Designing a minibinder against a cyanobacterial DUF6888 protein

The target is a DUF6888 domain-containing protein from Cyanophyceae, or one domain of it: MTVMPTESQMLKCIALCQVLSNCYRPIQLFRYDQERREIFLIAGEQGTIELTIFETGQWRYDVAET

The starting binder has 83 residues: HKKMSLENLEQAFILALKDMKENGNESMLELVKELAKERKEDLEEEELADIFTAKTEQANENYGVDIEDPEEFAKEFVKEIYA

Predicted starting complex, target first:
């Protein structure tokens, strides 16, 4: 059980945050869940963009309807 | 409410192209496509396609993303934004 994200997670997180920030979507929540070994992000003015970054650096996102 | 600038969208697009080259999938490019839709109300489809053509050419030159037909790639990308 690791206390830190993997290198792949960290690099992916940096890239995704750059994309989100360049697109003017503020990061509302950033959290590393040690038990799940996942990075979780909530972004956008209304908090409608949710991203999960898995241990391998694979990731997915969901956007709630406006 | 302030919309992202074209310059910032261009940077996000380049970042996504680099990610596609490095990781072998289009997931980040799909995210950029979704985020870019906020600009379809005040930008012409052809204007945006020209911008992304230039950025695709730049990404080929600067980062070796090796997109064979930048104009075709950019037009297809933008077409989905306006679909």
């Amino acid at each position: 059980m690791t206390v830190m994200p993997t290198e792949s997670q960290m690099l992916k997180c940096i890239a995704l945050c750059q994309v989100l920030s360049n697109c003017y979507r503020p990061i509302q929540l950033f959290r590393y869940d040690q038990e799940r070994r996942e990075i979780f992000l909530i972004a956008g003015e209304q908090g409608t963009i949710e991203l999960t970054i898995f241990e391998t650096g694979q990731w997915r996102y969901d956007v709630a309807e406006t | 409410h302030k919309k992202m600038s074209l310059e910032n969208l261009e940077q996000a697009f380049i970042l996504a192209l680099k990610d596609m080259k490095e990781n072998g999938n289009e997931s980040m490019l799909e995210l950029v496509k979704e985020l870019a839709k906020e600009r379809k109300e005040d930008l012409e489809e052809e204007e945006l396609a020209d911008i992304f053509t230039a950025k695709t050419e730049q990404a080929n030159e600067n980062y070796g993303v090796d997109i064979e037909d930048p104009e075709e790639f950019a037009k297809e990308f933008v077409k989905e934004i306006y679909a």

The site centres on a helical stretch of the target carrying K12, A15, L16, Q18, V19, N22 and C23, flanked by loop residues Y24 and R25 and strand residues W59 and Y61. The binder meets it with its N-terminal loop and first two helices. All structures and binding effects described here come from computation, not from experiment. Every substitution is in the binder, and each mutant is made from and compared with the current lead, initially the starting design.

Q: What does M28->R do in the binder's second helix?

A: It brings a large predicted loss. The methionine rests against target A15, L16, V19 and W59, a nonpolar patch spanning helix and strand. Arginine keeps target A15 and V19 and hydrogen bonds to Q18, but leaves L16 and W59. New hydrogen bonds from binder S27 come with lost contacts at binder N8, A12 and L15. A charged group is probably a poor match for this patch.

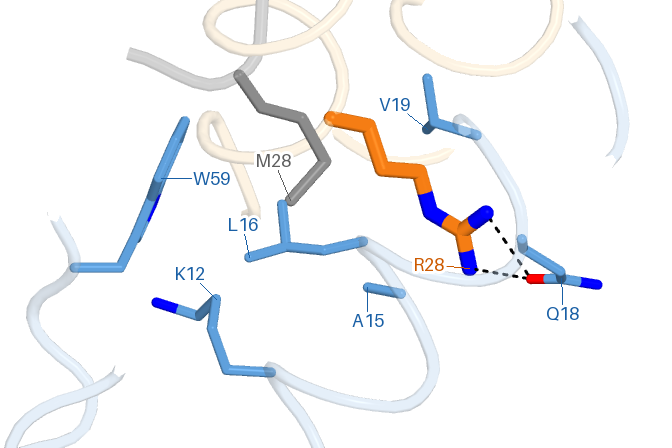
M28->R is shown with target K12, A15, L16, Q18, V19 and W59, with the old side chain gray, the new one orange and target residues blue. Each close-up shows one of several predicted models, with close polar atoms joined by dashes; a bond that most other predictions lack is treated as absent in the text.

Q: How does a small, uncharged side chain fare there, in M28->T?

A: Predicted binding is greatly reduced. Threonine only grazes target K12, L16, V19 and W59. Binder A12 also loses target V19, and binder L35 loses a backbone hydrogen bond to target R25. Threonine seems too short to fill the space that methionine occupies.

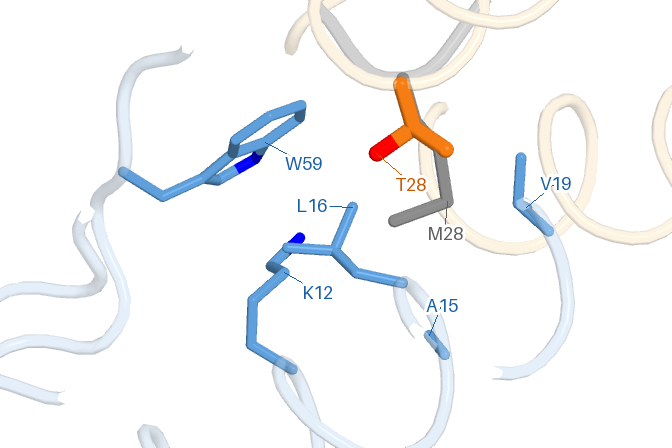
M28->T is shown with target K12, A15, L16, V19 and W59.

Q: What happens with L15->I/M28->Q, one substitution in each contacting helix?

A: The predicted effect is strongly negative. In the current lead, binder L15 lies against target Q18 and V19, sharing V19 with binder M28. The mutant cannot be placed reliably on the target, so its contacts are unknown. Glutamine's polar amide may be unwelcome on the nonpolar patch, but the change in branching at position 15 could also contribute.

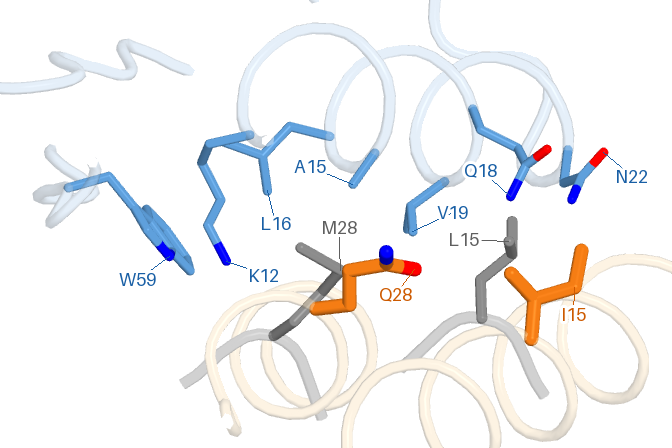
L15->I/M28->Q is shown with target residues including A15, L16, Q18, V19 and W59.

Q: What about A12->G/E38->L?

A: This pair is expected to hurt badly. Binder A12, in the first helix, touches target V19, while binder E38, in the second, forms a salt bridge with target R25. No dependable binding arrangement emerges for the mutant. Glycine removes a methyl group and tends to loosen helices, and leucine cannot pair with a charge, so either might be responsible.

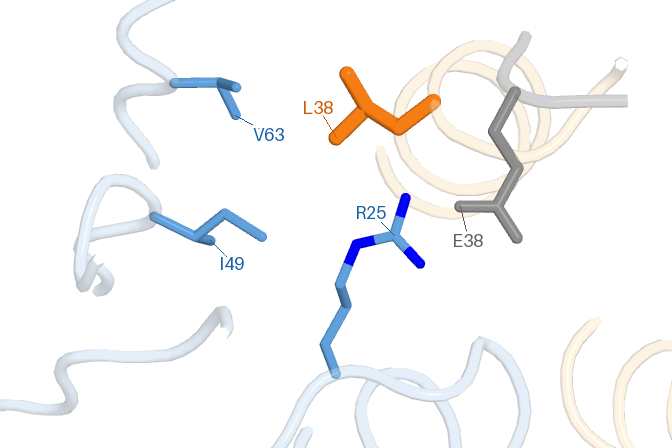
E38->L is shown with target R25, I49 and V63.

Q: What follows from reversing a charge in the first helix with D19->R?

A: A large predicted loss follows. The aspartate forms a salt bridge with target K12, and with arginine the binder's position becomes uncertain. The likely reason is that an attraction has given way to repulsion between two positive groups.

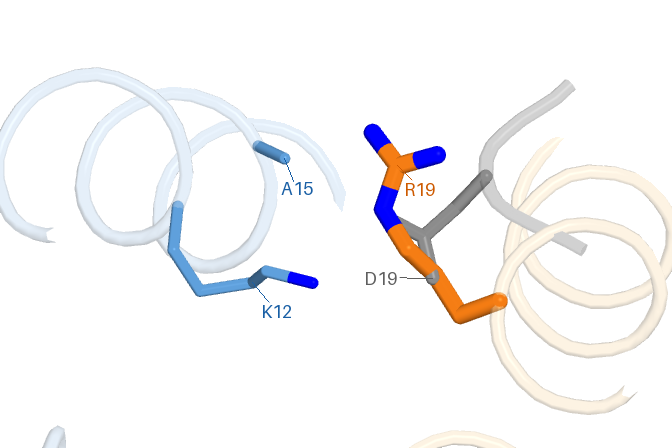
D19->R is shown with target K12 and A15.

Q: How does L35->D behave in the second helix?

A: It is predicted to impair binding severely. Leucine packs against target C23 and R25 and makes a backbone hydrogen bond to R25. Aspartate keeps target C23 and forms a salt bridge with R25 instead. Elsewhere, binder L31 and R39 gain contacts, but binder K2 and M4 come away from the target. The new charge pair apparently cannot repay the lost packing.

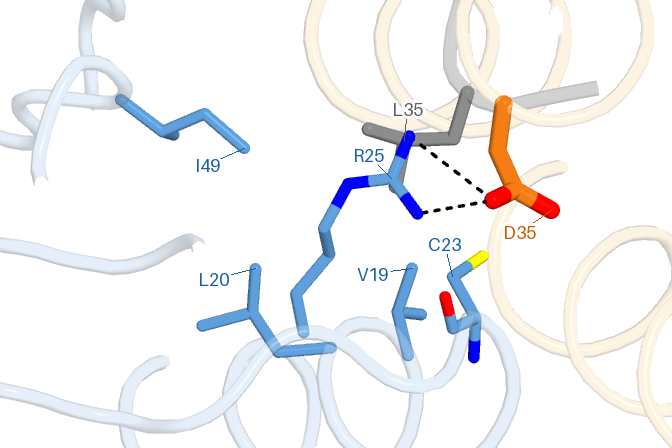
L35->D is shown with target V19, L20, C23, R25 and I49.

Q: What is the effect of E30->D/L31->S in the same helix?

A: Predicted binding falls sharply. Binder E30 only brushes target Y61, whereas binder L31 sits against the rings of target W59 and Y61. The mutant has no trustworthy docked position. Replacing leucine with small, polar serine is the more obvious suspect, although aspartate also favors a helix less than glutamate does.

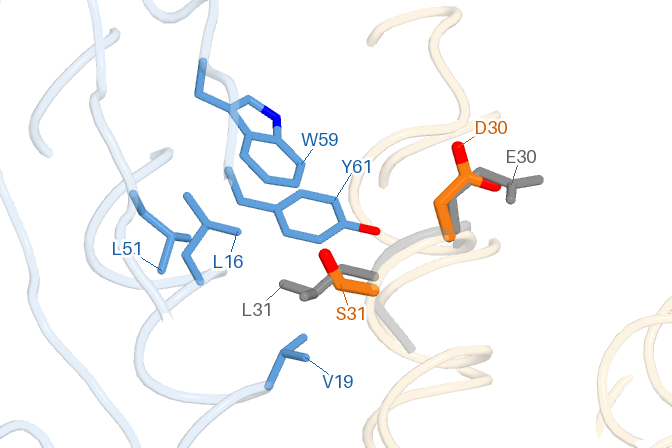
E30->D/L31->S is laid onto the earlier design's pose, with target L16, V19, L51, W59 and Y61.

Q: What does an aromatic ring do at position 27, in S27->F?

A: Its predicted effect is strongly negative. Serine in this second-helix position touches target W59, and so does phenylalanine, with no other contact changing. The contacts do not explain the result.

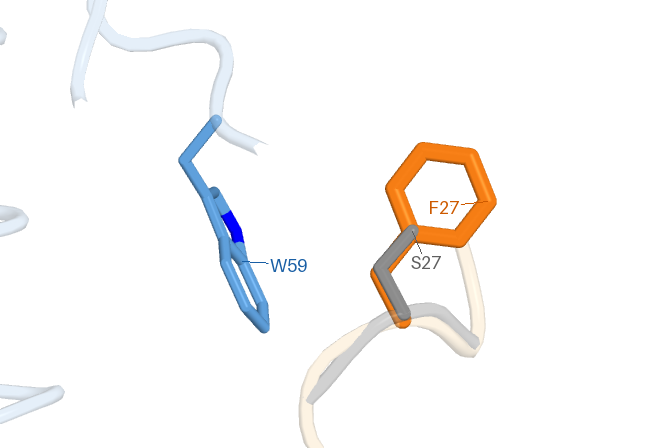
S27->F is shown with target W59.

Q: How does L15->F fare in the first helix?

A: It is expected to hurt considerably. Phenylalanine keeps leucine's contacts with target Q18 and V19 and adds A15, but binder A12 loses target V19. The bulky ring may prop the helix away from the target at that neighboring turn.

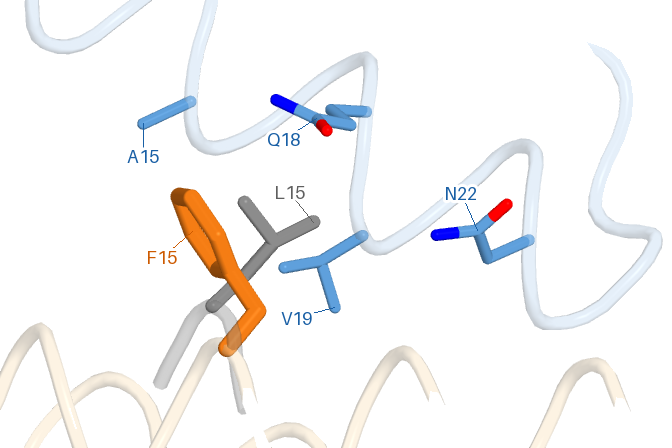
L15->F is shown with target A15, Q18, V19 and N22.

Q: What if position 28 stays nonpolar, with M28->I?

A: Predicted binding is reduced, though less than with arginine or threonine. Isoleucine holds target L16 and W59 but gives up A15 and V19. Binder L31 and V32 pick up target V19 as binder A12 leaves it, and binder S27 gains a hydrogen bond while L35 loses one. Nonpolar character seems to count, but spanning the whole patch may take methionine's longer, flexible chain.

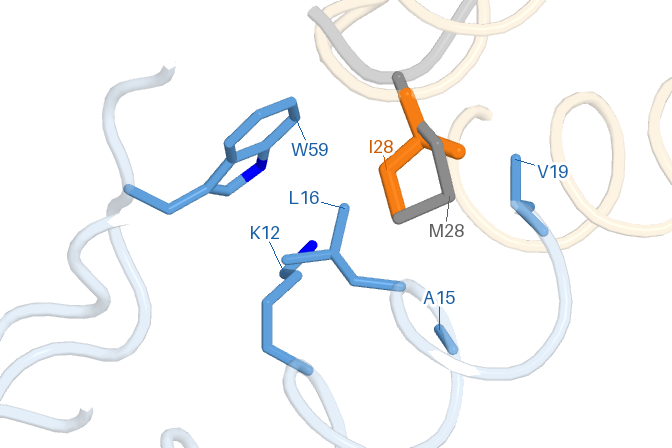
M28->I is shown with target K12, A15, L16, V19 and W59.

Q: What does S5->F do in the N-terminal loop?

A: It gives a predicted loss. Serine hardly reaches target Y24, and phenylalanine packs against it. However, binder K2 and M4 both lose that tyrosine, and M4 also loses target C23. The ring may displace its loop neighbors, a cost that added second-helix contacts with target V19 and L20 do not appear to cover.

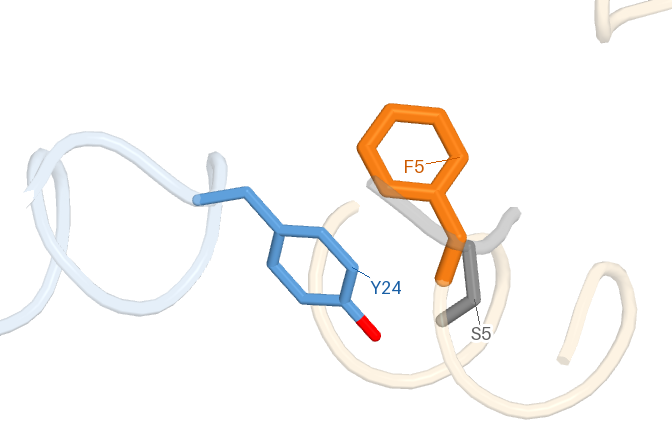
S5->F is shown with target Y24.

Q: What comes of R39->K in the second helix?

A: Predicted binding is improved. Neither arginine nor lysine makes a lasting contact with the target, and both are positive, so the interface offers no explanation. This mutant becomes the current lead, and K39 is carried forward.

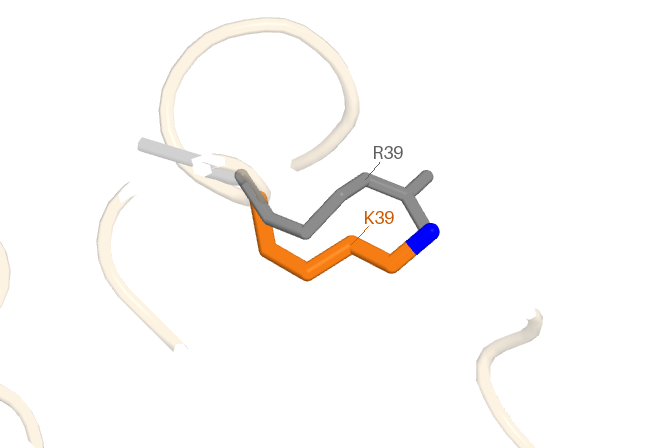
R39->K is shown, with no target residue near enough to draw.

Q: How does M28->I fare with binder K39 in place?

A: The predicted effect is again negative. Isoleucine keeps target L16 and W59 and loses A15 and V19, as before. Binder S27 gains a hydrogen bond to target W59, while binder N8 loses one to target N22. The same gap in both backgrounds supports the idea that methionine's reach matters.

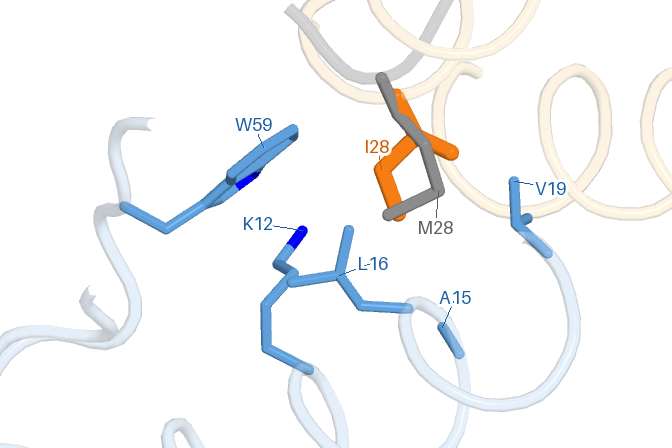
M28->I is shown among target K12, A15, L16, V19 and W59.

Q: What happens early in the first helix with N8->L/L9->S?

A: The pair is predicted to impair binding. Binder N8 both packs against and hydrogen bonds to target N22 and Y24, and leucine retains only the packing. Binder position 9 makes marginal contact before and after, while binder K2 and M4 lose their hold on the target. The missing hydrogen bonds are a plausible cause, though the serine may share the blame.

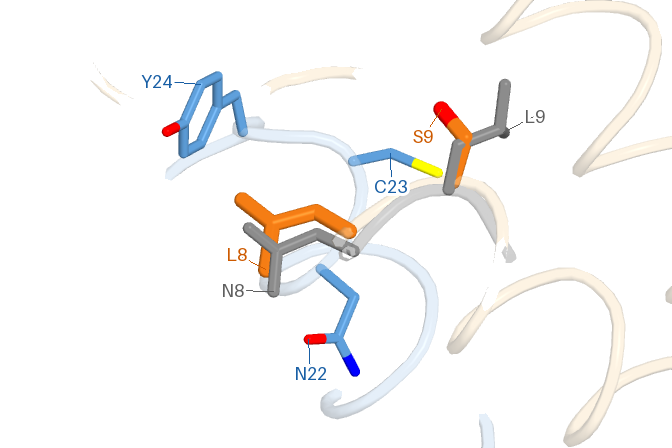
N8->L/L9->S is shown with target N22, C23 and Y24.

Q: What is the effect of L15->V/S27->Q?

A: It is a predicted gain. Valine keeps target Q18 and V19 and adds A15, as phenylalanine does, but without costing binder A12 its contact. Glutamine still packs against target W59 and now hydrogen bonds to it, including to its backbone, perhaps because the amide reaches farther than serine's hydroxyl. Binder L31 also gains target V19. Neither substitution is tested alone, so the credit belongs to the pair, and both join K39 in the current lead.

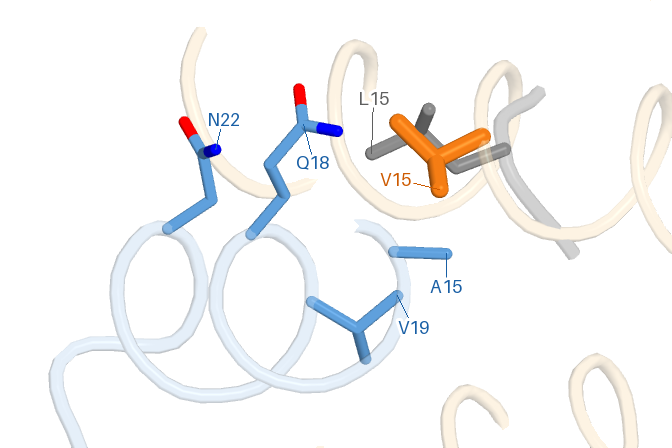
L15->V is shown with target A15, Q18, V19 and N22.

Q: What does M4->E do in the N-terminal loop?

A: It is expected to hurt. Methionine lies against target C23 and Y24, whereas glutamate only skims Y24. Binder K2, N8 and A12 each lose an interaction too. A carboxylate probably prefers water to this surface, leaving the loop less well anchored.

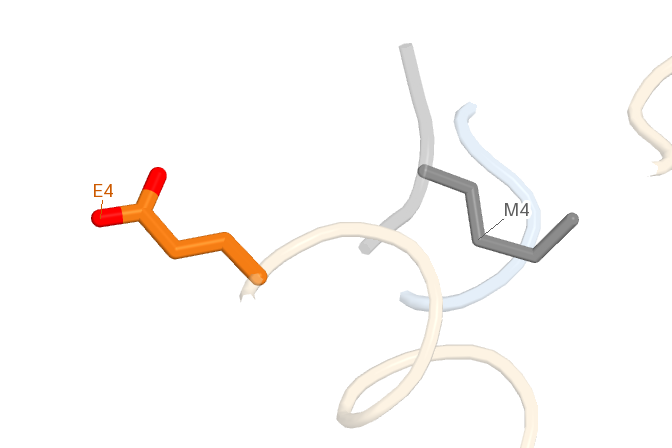
M4->E is shown with the old binder laid onto the new pose and no target residue near enough to draw.

Q: What if two first-helix amides become acids, in N8->D/N23->D?

A: Predicted binding is reduced. Binder D8 keeps the packing and the hydrogen bond to target Y24 but loses the bond to target N22, possibly because aspartate lacks asparagine's donor group. At binder position 23, a hydrogen bond to target K12 becomes a salt bridge. That lysine already pairs with binder D19, so another acid may add little, but the two effects cannot be separated.

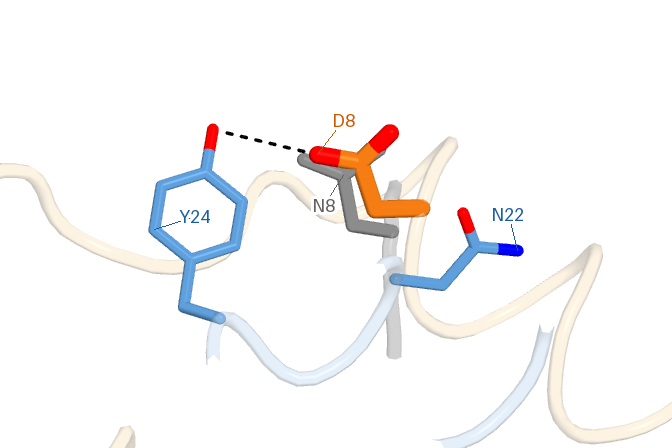
N8->D is shown with target N22 and Y24.

Q: How does E34->D/L35->I fare in the second helix?

A: The predicted loss is large. Binder E34 scarcely meets target Y61, and aspartate hydrogen bonds to it. Isoleucine preserves leucine's interactions with target C23 and R25, and the only contact lost is between binder M4 and target Y24. This hardly accounts for so large a drop. Both new residues favor helices less than those they replace, which may contribute.

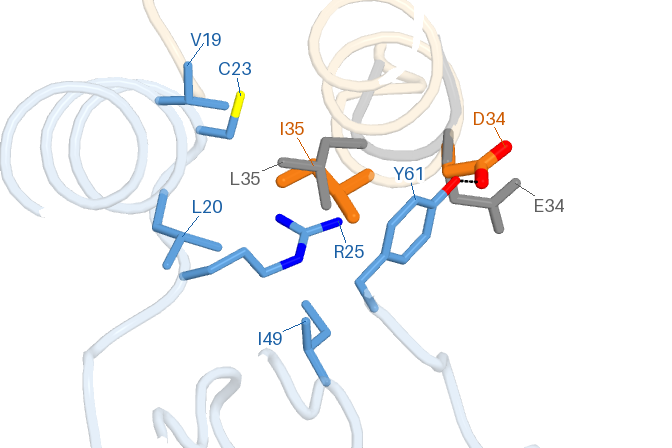
E34->D/L35->I is shown with target V19, L20, C23, R25, I49 and Y61.

The best design overall carries L15->V/S27->Q/R39->K, with a confidently modelled interface and a large predicted gain over the start. Its sequence is: HKKMSLENLEQAFIVALKDMKENGNEQMLELVKELAKEKKEDLEEEELADIFTAKTEQANENYGVDIEDPEEFAKEFVKEIYA

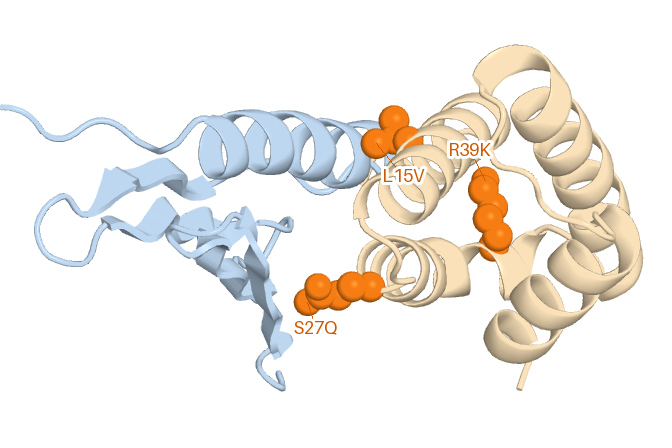
The whole final complex is shown with the target pale blue, the binder pale orange and the side chains that differ from the start as orange spheres.

Q: What does this target want from a binder?

A: The predictions favor a closely fitted nonpolar centre. Binder M28 spans target A15, L16, V19 and W59, and no replacement tried matches it. Binder A12, V15, L31 and V32 gather around target V19, with L31 also covering target W59 and Y61. Binder L35 packs against target C23 and R25, and binder M4 against target C23 and Y24.

Around that centre they favor matched polar partners: binder D19 and N23 for target K12, binder E38 for target R25, and the amide of binder N8 for target N22 and Y24. Binder Q27, hydrogen bonded to target W59, is favored together with the compact V15. Lysine is preferred to arginine at binder position 39, for no evident reason.

They argue against charged, short or branched residues at binder position 28, phenylalanine at 5, 15 or 27, a positive charge at 19, and acids at 4 or 35. A new salt bridge or ring contact is not expected to help when it costs the packing already in place.